Q: A phenylalanine sits amid a mostly nonpolar, helical patch on the target, an ASCH domain-containing protein. How does this 71-residue minibinder meet it?

Target: MTDRPIIFSAPMVRALLDGRKTQTRRVIKKPAALDALAVFGPSFLSKAGNADLVGYAPGDRLWVRENYARVGDNEDDIHACPDLRVHAYYRADAVCPGHLRWRPSIHMPRWASRLTLHVEAVRAQRLQDISEEDVRAEGGLQLRSGRWVTAQGEQHFGLAHHTARGCFGRLWRDLHGPDAWAADPWVAAVTFRVERHNIDATPTTTTPTTEPTP

Starting binder: QKLTRSQKIEVAFRFLMHLITDRPGGAVSEEDFEAMREVIKENAKTPELEAANLERLAEYRRMSEAKAAAQ

Predicted complex (target, then binder):
């Protein structure tokens, strides 16, 4: 059981919050894992101890990093809300205060993470073997027209695709470059359950965290 | 991209050596040794090569056991 950070773009964070995204894929680069895949195939991950080779194992916890802003850099904010130092704004949210200084996801501190992913399963597959069901779990949306997007509204900008694979291929190329899909690498497909709390949160109490005082 | 039969055996031993060297105590499961035996039997071109590779596998088992004993 291991705690690790994981970064998602704002559209992917919205997919996590919507309950649509329950899988993610990471390229397998470790030479020993690639050797095992070449000889034994993807089933090598079912053997005890081999999960270390791909960097994810069932029972691991992932704390989500995303594009964020801090409150509490302003003394007036601190006086109005004593817990303001532990509050963050997230670029993925529909309504945010104006004039926030958005900070890169890679700098997000552990305390600001609001999403915890519990890894339930890990499997290896070729990138291009992704199924339609897997595209849905990656956050793909099939519109009433039958076309696919990664976020509602993309169809108005000509980004809808006729197939689930085409939709995911576009997402992949946007993230990893124009040649990344054609490379068809081995990936670790990580399946997880999403919890809307910080990874260090204690079990729920009945007491509210903070109420503003006049 | 596709491995020859001889290449499969060599890559499998490379993976097994990684397990012996990088895991604490050189721990390699009996399942991993059995998988290696199957790879050798499926991919060795002659009975003589099969026997040689099974003897090599026994050497790797001794390395794993020696490292575990030194733990």
């Amino acid at each position: 059981m291991t705690d690790r950070p994981i970064i998602f773009s704002a559209p992917m964070v919205r997919a996590l919050l919507d309950g649509r995204k329950t899988q993610t894929r990471r390229v397998i680069k470790k030479p020993a894992a690639l050797d095992a895949l070449a000889v034994f195939g993807p089933s090598f991950l079912s053997k005890a101890g081999n999960a270390d080779l791909v960097g994810y194992a069932p029972g691991d916890r992932l704390w989500v990093r995303e594009n964020y802003a801090r409150v509490g850099d302003n003394e007036d904010d601190i006086h109005a809300c004593p817990d303001l130092r532990v509050h963050a704004y997230y670029r993925a949210d529909a309504v945010c205060p104006g004039h926030l200084r958005w900070r890169p996801s890679i700098h997000m501190p552990r305390w600001a993470s609001r999403l915890t992913l519990h890894v339930e399963a890990v499997r290896a597959q070729r990138l291009q073997d992704i199924s339609e069901e897997d595209v849905r779990a990656e956050g793909g949306l099939q519109l009433r027209s039958g076309r696919w997007v990664t976020a509602q509204g993309e169809q108005h900008f000509g980004l809808a695709h006729h197939t689930a694979r085409g939709c995911f291929g576009r997402l992949w190329r946007d993230l990893h470059g124009p040649d990344a899909w054609a490379a068809d690498p081995w990936v670790a497909a990580v399946t997880f359950r999403v919890e809307r709390h910080n990874i260090d949160a204690t079990p729920t109490t009945t007491t509210p965290t903070t109420e503003p005082t006049p | 991209q596709k491995l020859t039969r001889s290449q499969k055996i060599e890559v499998a031993f490379r993976f097994l050596m990684h397990l012996i060297t990088d895991r604490p105590g050189g721990a390699v499961s009996e399942e991993d040794f059995e998988a290696m035996r199957e790879v050798i039997k499926e991919n060795a071109k002659t009975p003589e090569l099969e026997a040689a590779n099974l003897e090599r596998l026994a050497e790797y088992r001794r390395m794993s056991e020696a490292k575990a004993a030194a733990q």

A: Every structure here, and every rise, fall or lack of change in binding, is a computed estimate rather than a measurement. That phenylalanine, target F40, is met by binder F15 from the first helix and binder A35 and V39 from the second. Binder R14 forms a salt bridge with target D35, and binder R23 hydrogen-bonds to a target loop at G49 and N50.

Q: What happens to affinity for the target when E31F is introduced into the binder?

A: Predicted affinity rises. In the second helix, glutamate only grazes target K47, whereas phenylalanine packs against target F44 and K47. Binder F15 and A35 also gain contact with F44, though binder A12 and R23 lose some packing. The ring probably extends the hydrophobic interface. This design becomes the current lead.

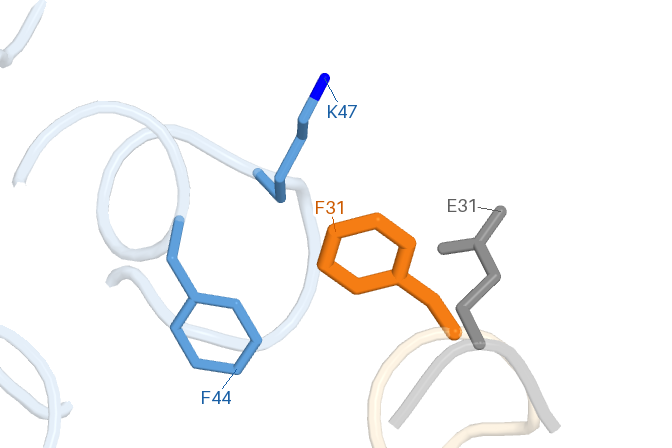
E31F beside target F44 and K47, with the old side chain gray, the new one orange and target residues blue. Only one of the repeated predictions is pictured each time, with dashes for its possible hydrogen bonds; a bond that most other predictions lack is treated as absent in the text.

Q: Tighter or looser binding after adding M36Y to that lead?

A: Far looser, by prediction. This second-helix methionine lightly brushes target F40, and with tyrosine the binder has no reliable placement. A rigid ring may not fit where a flexible chain does.

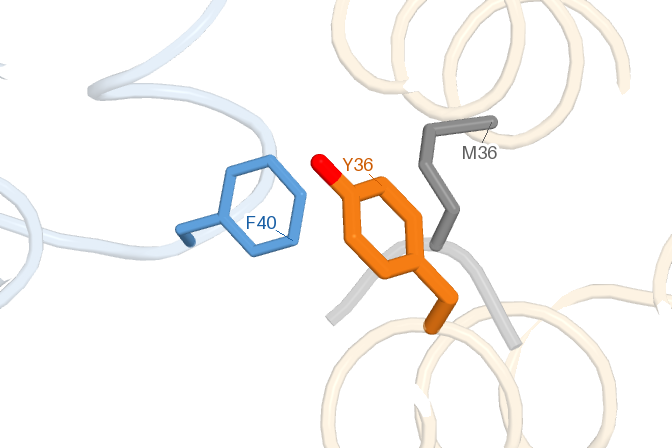
M36Y beside target F40.

Q: Does R23W leave binding intact?

A: No, it severely impairs predicted binding. From the binder's loop, arginine hydrogen-bonds to target N50 and the G49 backbone, and in the current lead it also pairs with target D52. Tryptophan yields no trustworthy complex, plausibly because it cannot reproduce that charged network.

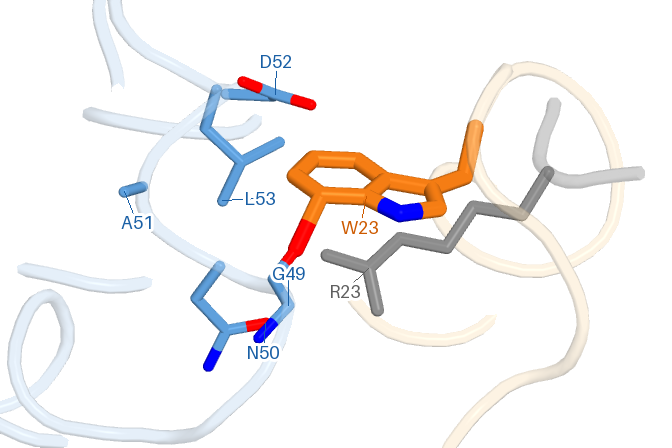
R23W with target G49, N50, A51, D52 and L53.

Q: Does R14H leave binding unchanged?

A: No, computed binding goes down sharply. The first-helix arginine forms the salt bridge with target D35. Histidine is shorter and mostly neutral, which may be why no dependable bound arrangement emerges.

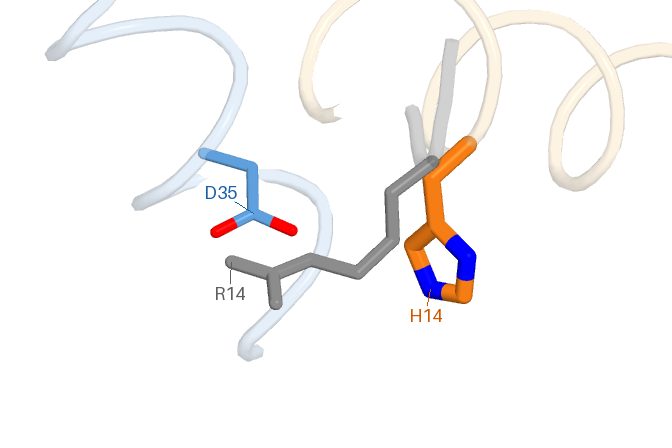
R14H near target D35.

Q: How does affinity respond to L3F?

A: Predicted affinity falls steeply. In the loop near the binder's start, leucine skims target A38 and V39, while phenylalanine rests against A38. These contacts do not explain so large a loss.

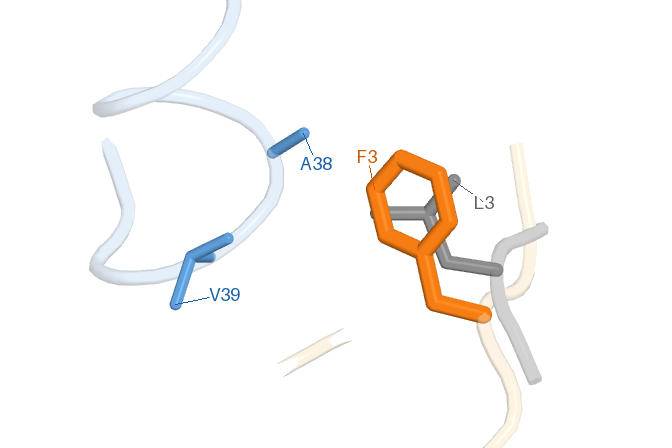
L3F with target A38 and V39.

Q: Is binding tighter or looser with D32I?

A: Much looser, as modelled. The second-helix aspartate makes only glancing contact with target F44 and N50, and the isoleucine design cannot be placed with certainty. A branched, nonpolar side chain may be a poor neighbour for the polar target loop.

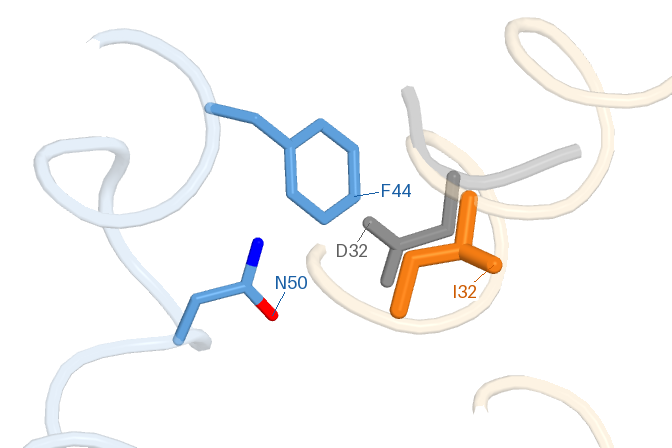
D32I laid onto the earlier design's pose, beside target F44 and N50.

Q: Does binding stay intact with R14D?

A: No, predicted binding is badly impaired, and no convincing complex results. The replacement puts a negative charge where arginine pairs with target D35, so attraction presumably turns into repulsion.

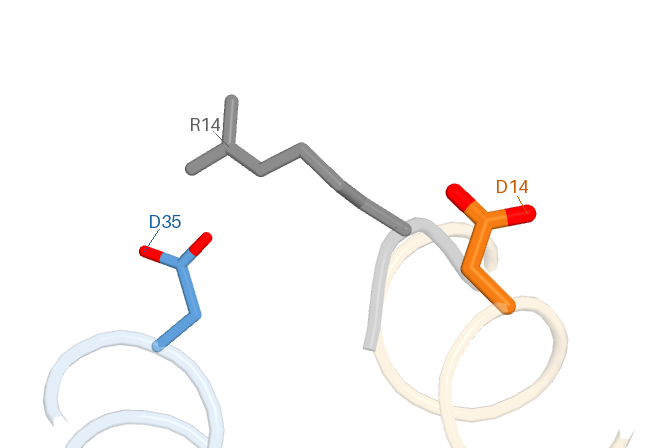
R14D near target D35.

Q: Is binding unchanged by A35F?

A: No, it is expected to drop a long way. This second-helix alanine nestles against target F40 and F44. Phenylalanine leaves the binding geometry unresolved, probably because there is too little room for another ring.

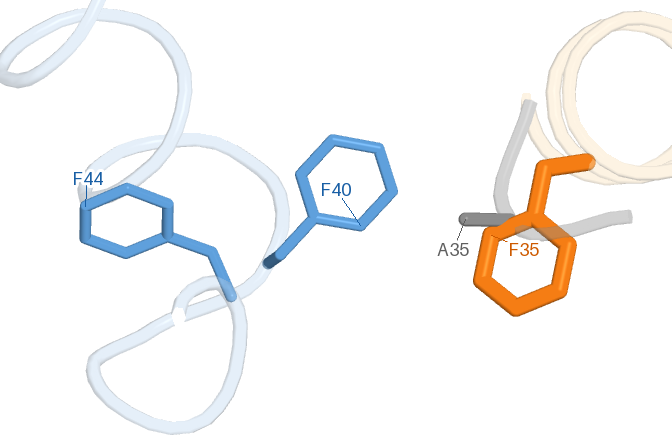
A35F with target F40 and F44.

Q: What does R14Q do to affinity?

A: Computed affinity falls heavily, with no reliable structure for the complex. Glutamine can hydrogen-bond but cannot replace the salt bridge to target D35. Together with histidine and aspartate, it suggests that this position needs arginine's positive charge, its reach or both.

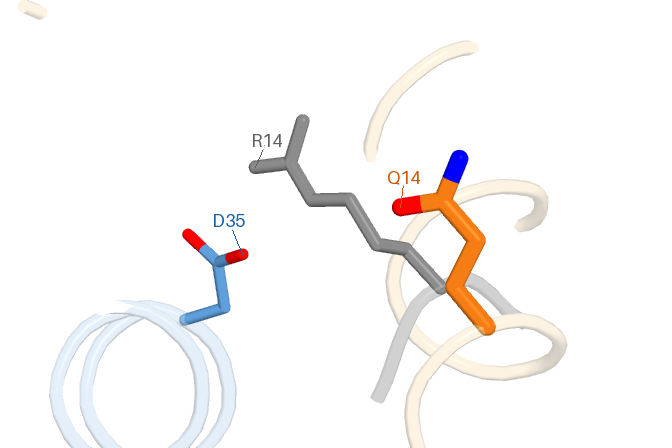
R14Q near target D35.

Q: Tighter or looser after H18R?

A: Tighter, in the prediction. Histidine in the first helix lies against target A32. Arginine keeps that contact, reaches target P31 and forms a salt bridge with target D35, while binder A12 regains contact with target V39. Length and charge may both help. This design, carrying E31F and H18R, is now the current lead.

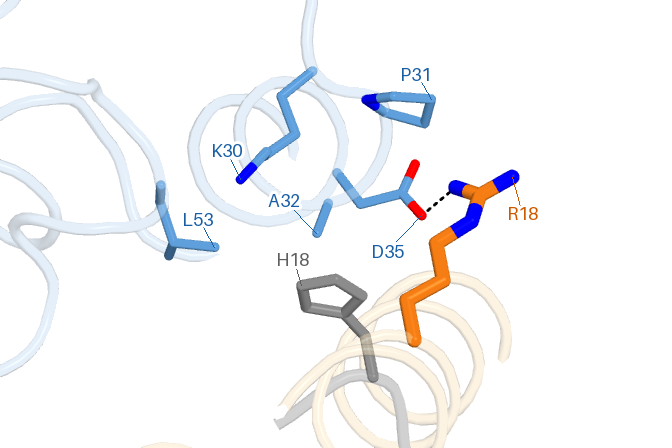
H18R with target K30, P31, A32, D35 and L53.

Q: Does L19I leave binding intact?

A: Yes, predicted binding is essentially untouched. The first-helix leucine packs against target L53, while isoleucine only brushes target A32 and L53. That packing seems to contribute little, and the current lead keeps leucine.

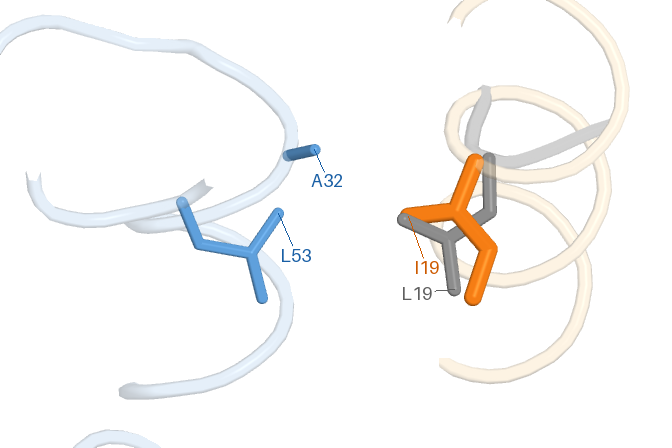
L19I beside target A32 and L53.

Q: Does R23K leave binding as it is?

A: No, modelled binding goes down drastically, and the binder's position becomes uncertain. Lysine keeps the charge but lacks arginine's broad guanidinium group, which can donate hydrogen bonds in several directions. Engaging target G49, N50 and D52 apparently takes more than charge.

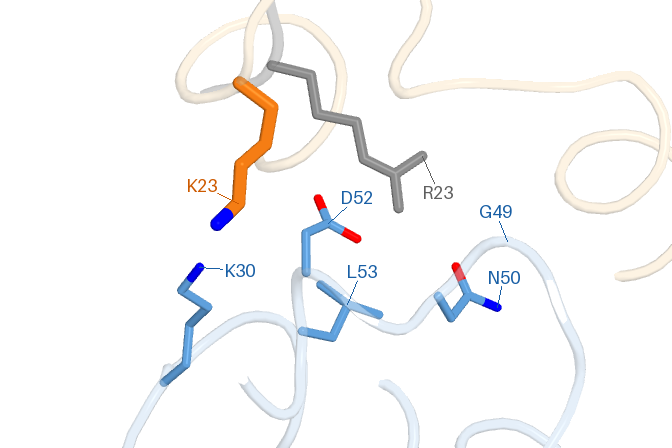
R23K laid onto the earlier design's pose, with target K30, G49, N50, D52 and L53.

Q: What happens to affinity with V11N?

A: It is predicted to fall greatly. Valine in the first helix sits snugly against target D35 and V39, whereas asparagine hardly meets either. The likely cost is lost packing, along with a polar amide in a spot that suits hydrocarbon.

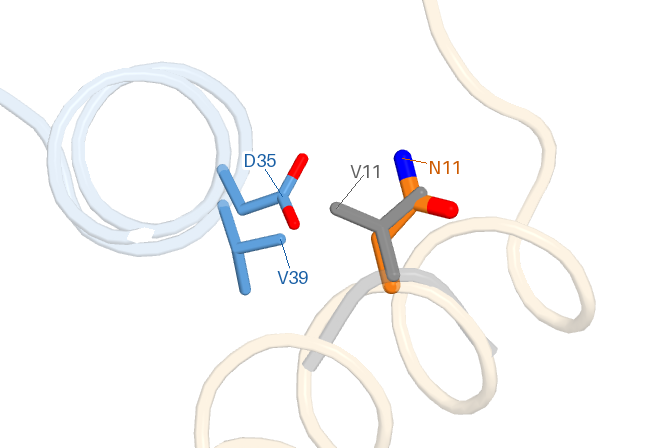
V11N with target D35 and V39.

Q: Does L19V make binding tighter or looser?

A: Neither, really, as computed. The smaller valine keeps only a light touch on target L53. Elsewhere, binder R23 gains packing with target D52 and binder D32 with target F44, while binder L3 and A12 lose theirs. As with isoleucine, the position appears tolerant, and the current lead stands.

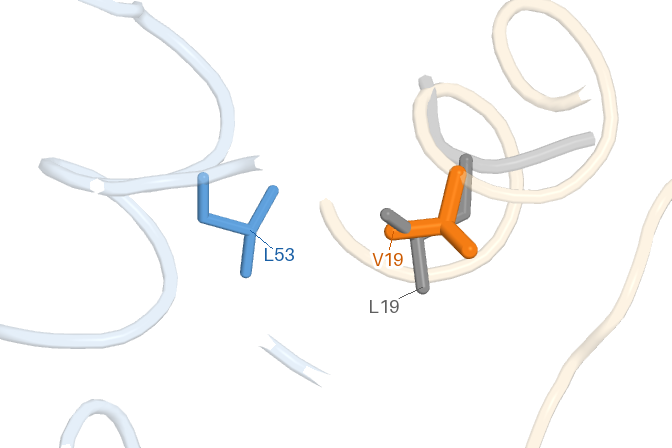
L19V beside target L53.

Q: Is binding preserved with V39L in the binder?

A: Yes, predicted binding is about the same. Both side chains reach from the second helix to target V39 and F40, so the extra carbon seems to fit without benefit. Binder K8 gains contact with target V39, while binder L3 and A12 lose their packing. The replacement is not carried forward.

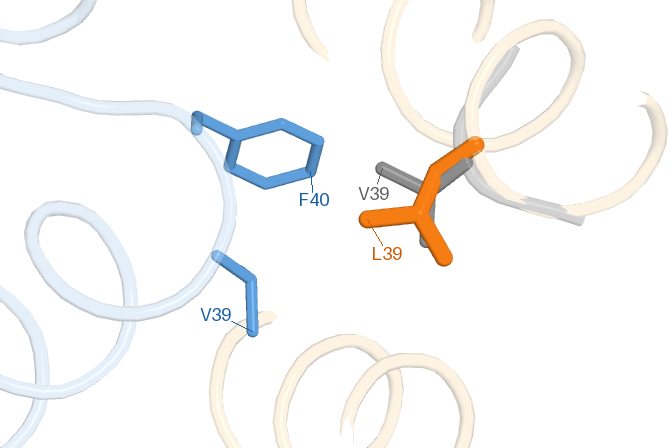
Binder V39L with target V39 and F40.

Q: Does D32Q leave binding unchanged?

A: No, predicted binding goes up. In the current lead, aspartate hydrogen-bonds to target N50. Glutamine keeps that bond, adds one to the target's G49 backbone and packs against target F44. Binder F31 also gains contact with G49 and N50, although binder R23 loses its bond to N50 and binder A12 its contact with target V39. The longer amide seems to combine packing with hydrogen bonds that isoleucine cannot offer. This design takes over as the current lead.

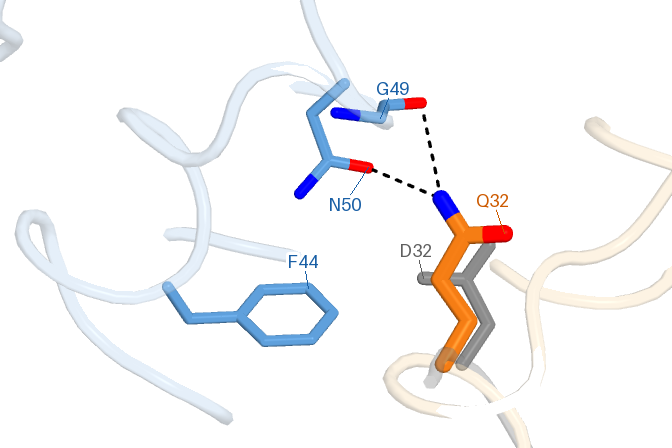
D32Q with target F44, G49 and N50.

Q: What happens to affinity when R18H restores the histidine?

A: Predicted affinity holds steady. Either residue simply rests on target A32. Arginine's earlier salt bridge to target D35 is absent in this lead, which may explain why its advantage fades. R18 is retained.

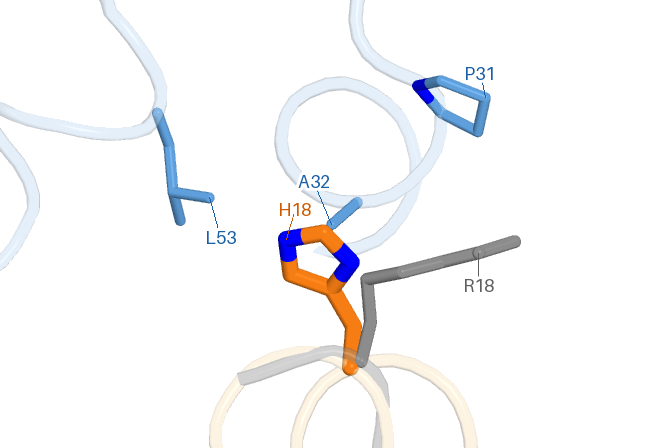
R18H with target P31, A32 and L53.

Q: Which design ranks highest overall?

A: The one carrying E31F, H18R and D32Q. It is predicted to bind far better than the start, with a confidently modelled interface.

Its sequence: QKLTRSQKIEVAFRFLMRLITDRPGGAVSEFQFEAMREVIKENAKTPELEAANLERLAEYRRMSEAKAAAQ

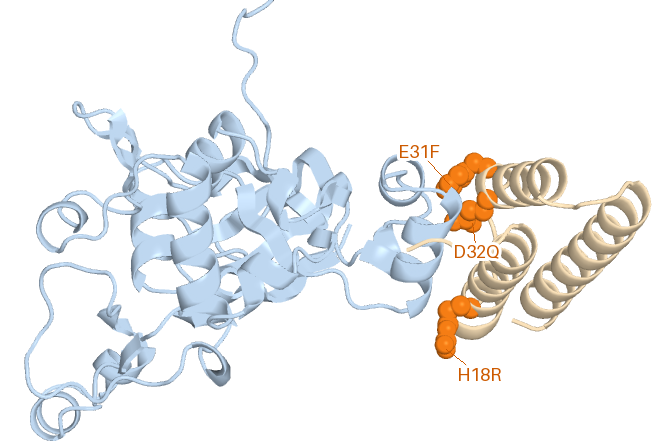
The whole final complex, with the target pale blue, the binder pale orange and side chains that differ from the start as orange spheres.

Q: So what does this target want from a binder?

A: The predictions favor a nonpolar centre with well-matched polar edges. Binder F15 and F31 supply rings against the target's aromatic patch, F40 and F44, with a small A35 fitting alongside. Binder V11 and V39 cover target V39. At the edges, the predictions favor binder R14 for target D35, binder R23 for target G49 and D52, and binder Q32 for target F44, G49 and N50.

There is some freedom at binder position 18, where histidine matches arginine once Q32 is present, and at 19 and 39, which accept similar aliphatic side chains. The replacements to avoid, by prediction, are rings at binder positions 3, 35 and 36, asparagine at 11, isoleucine at 32, and giving up R14 or R23, the latter even for lysine.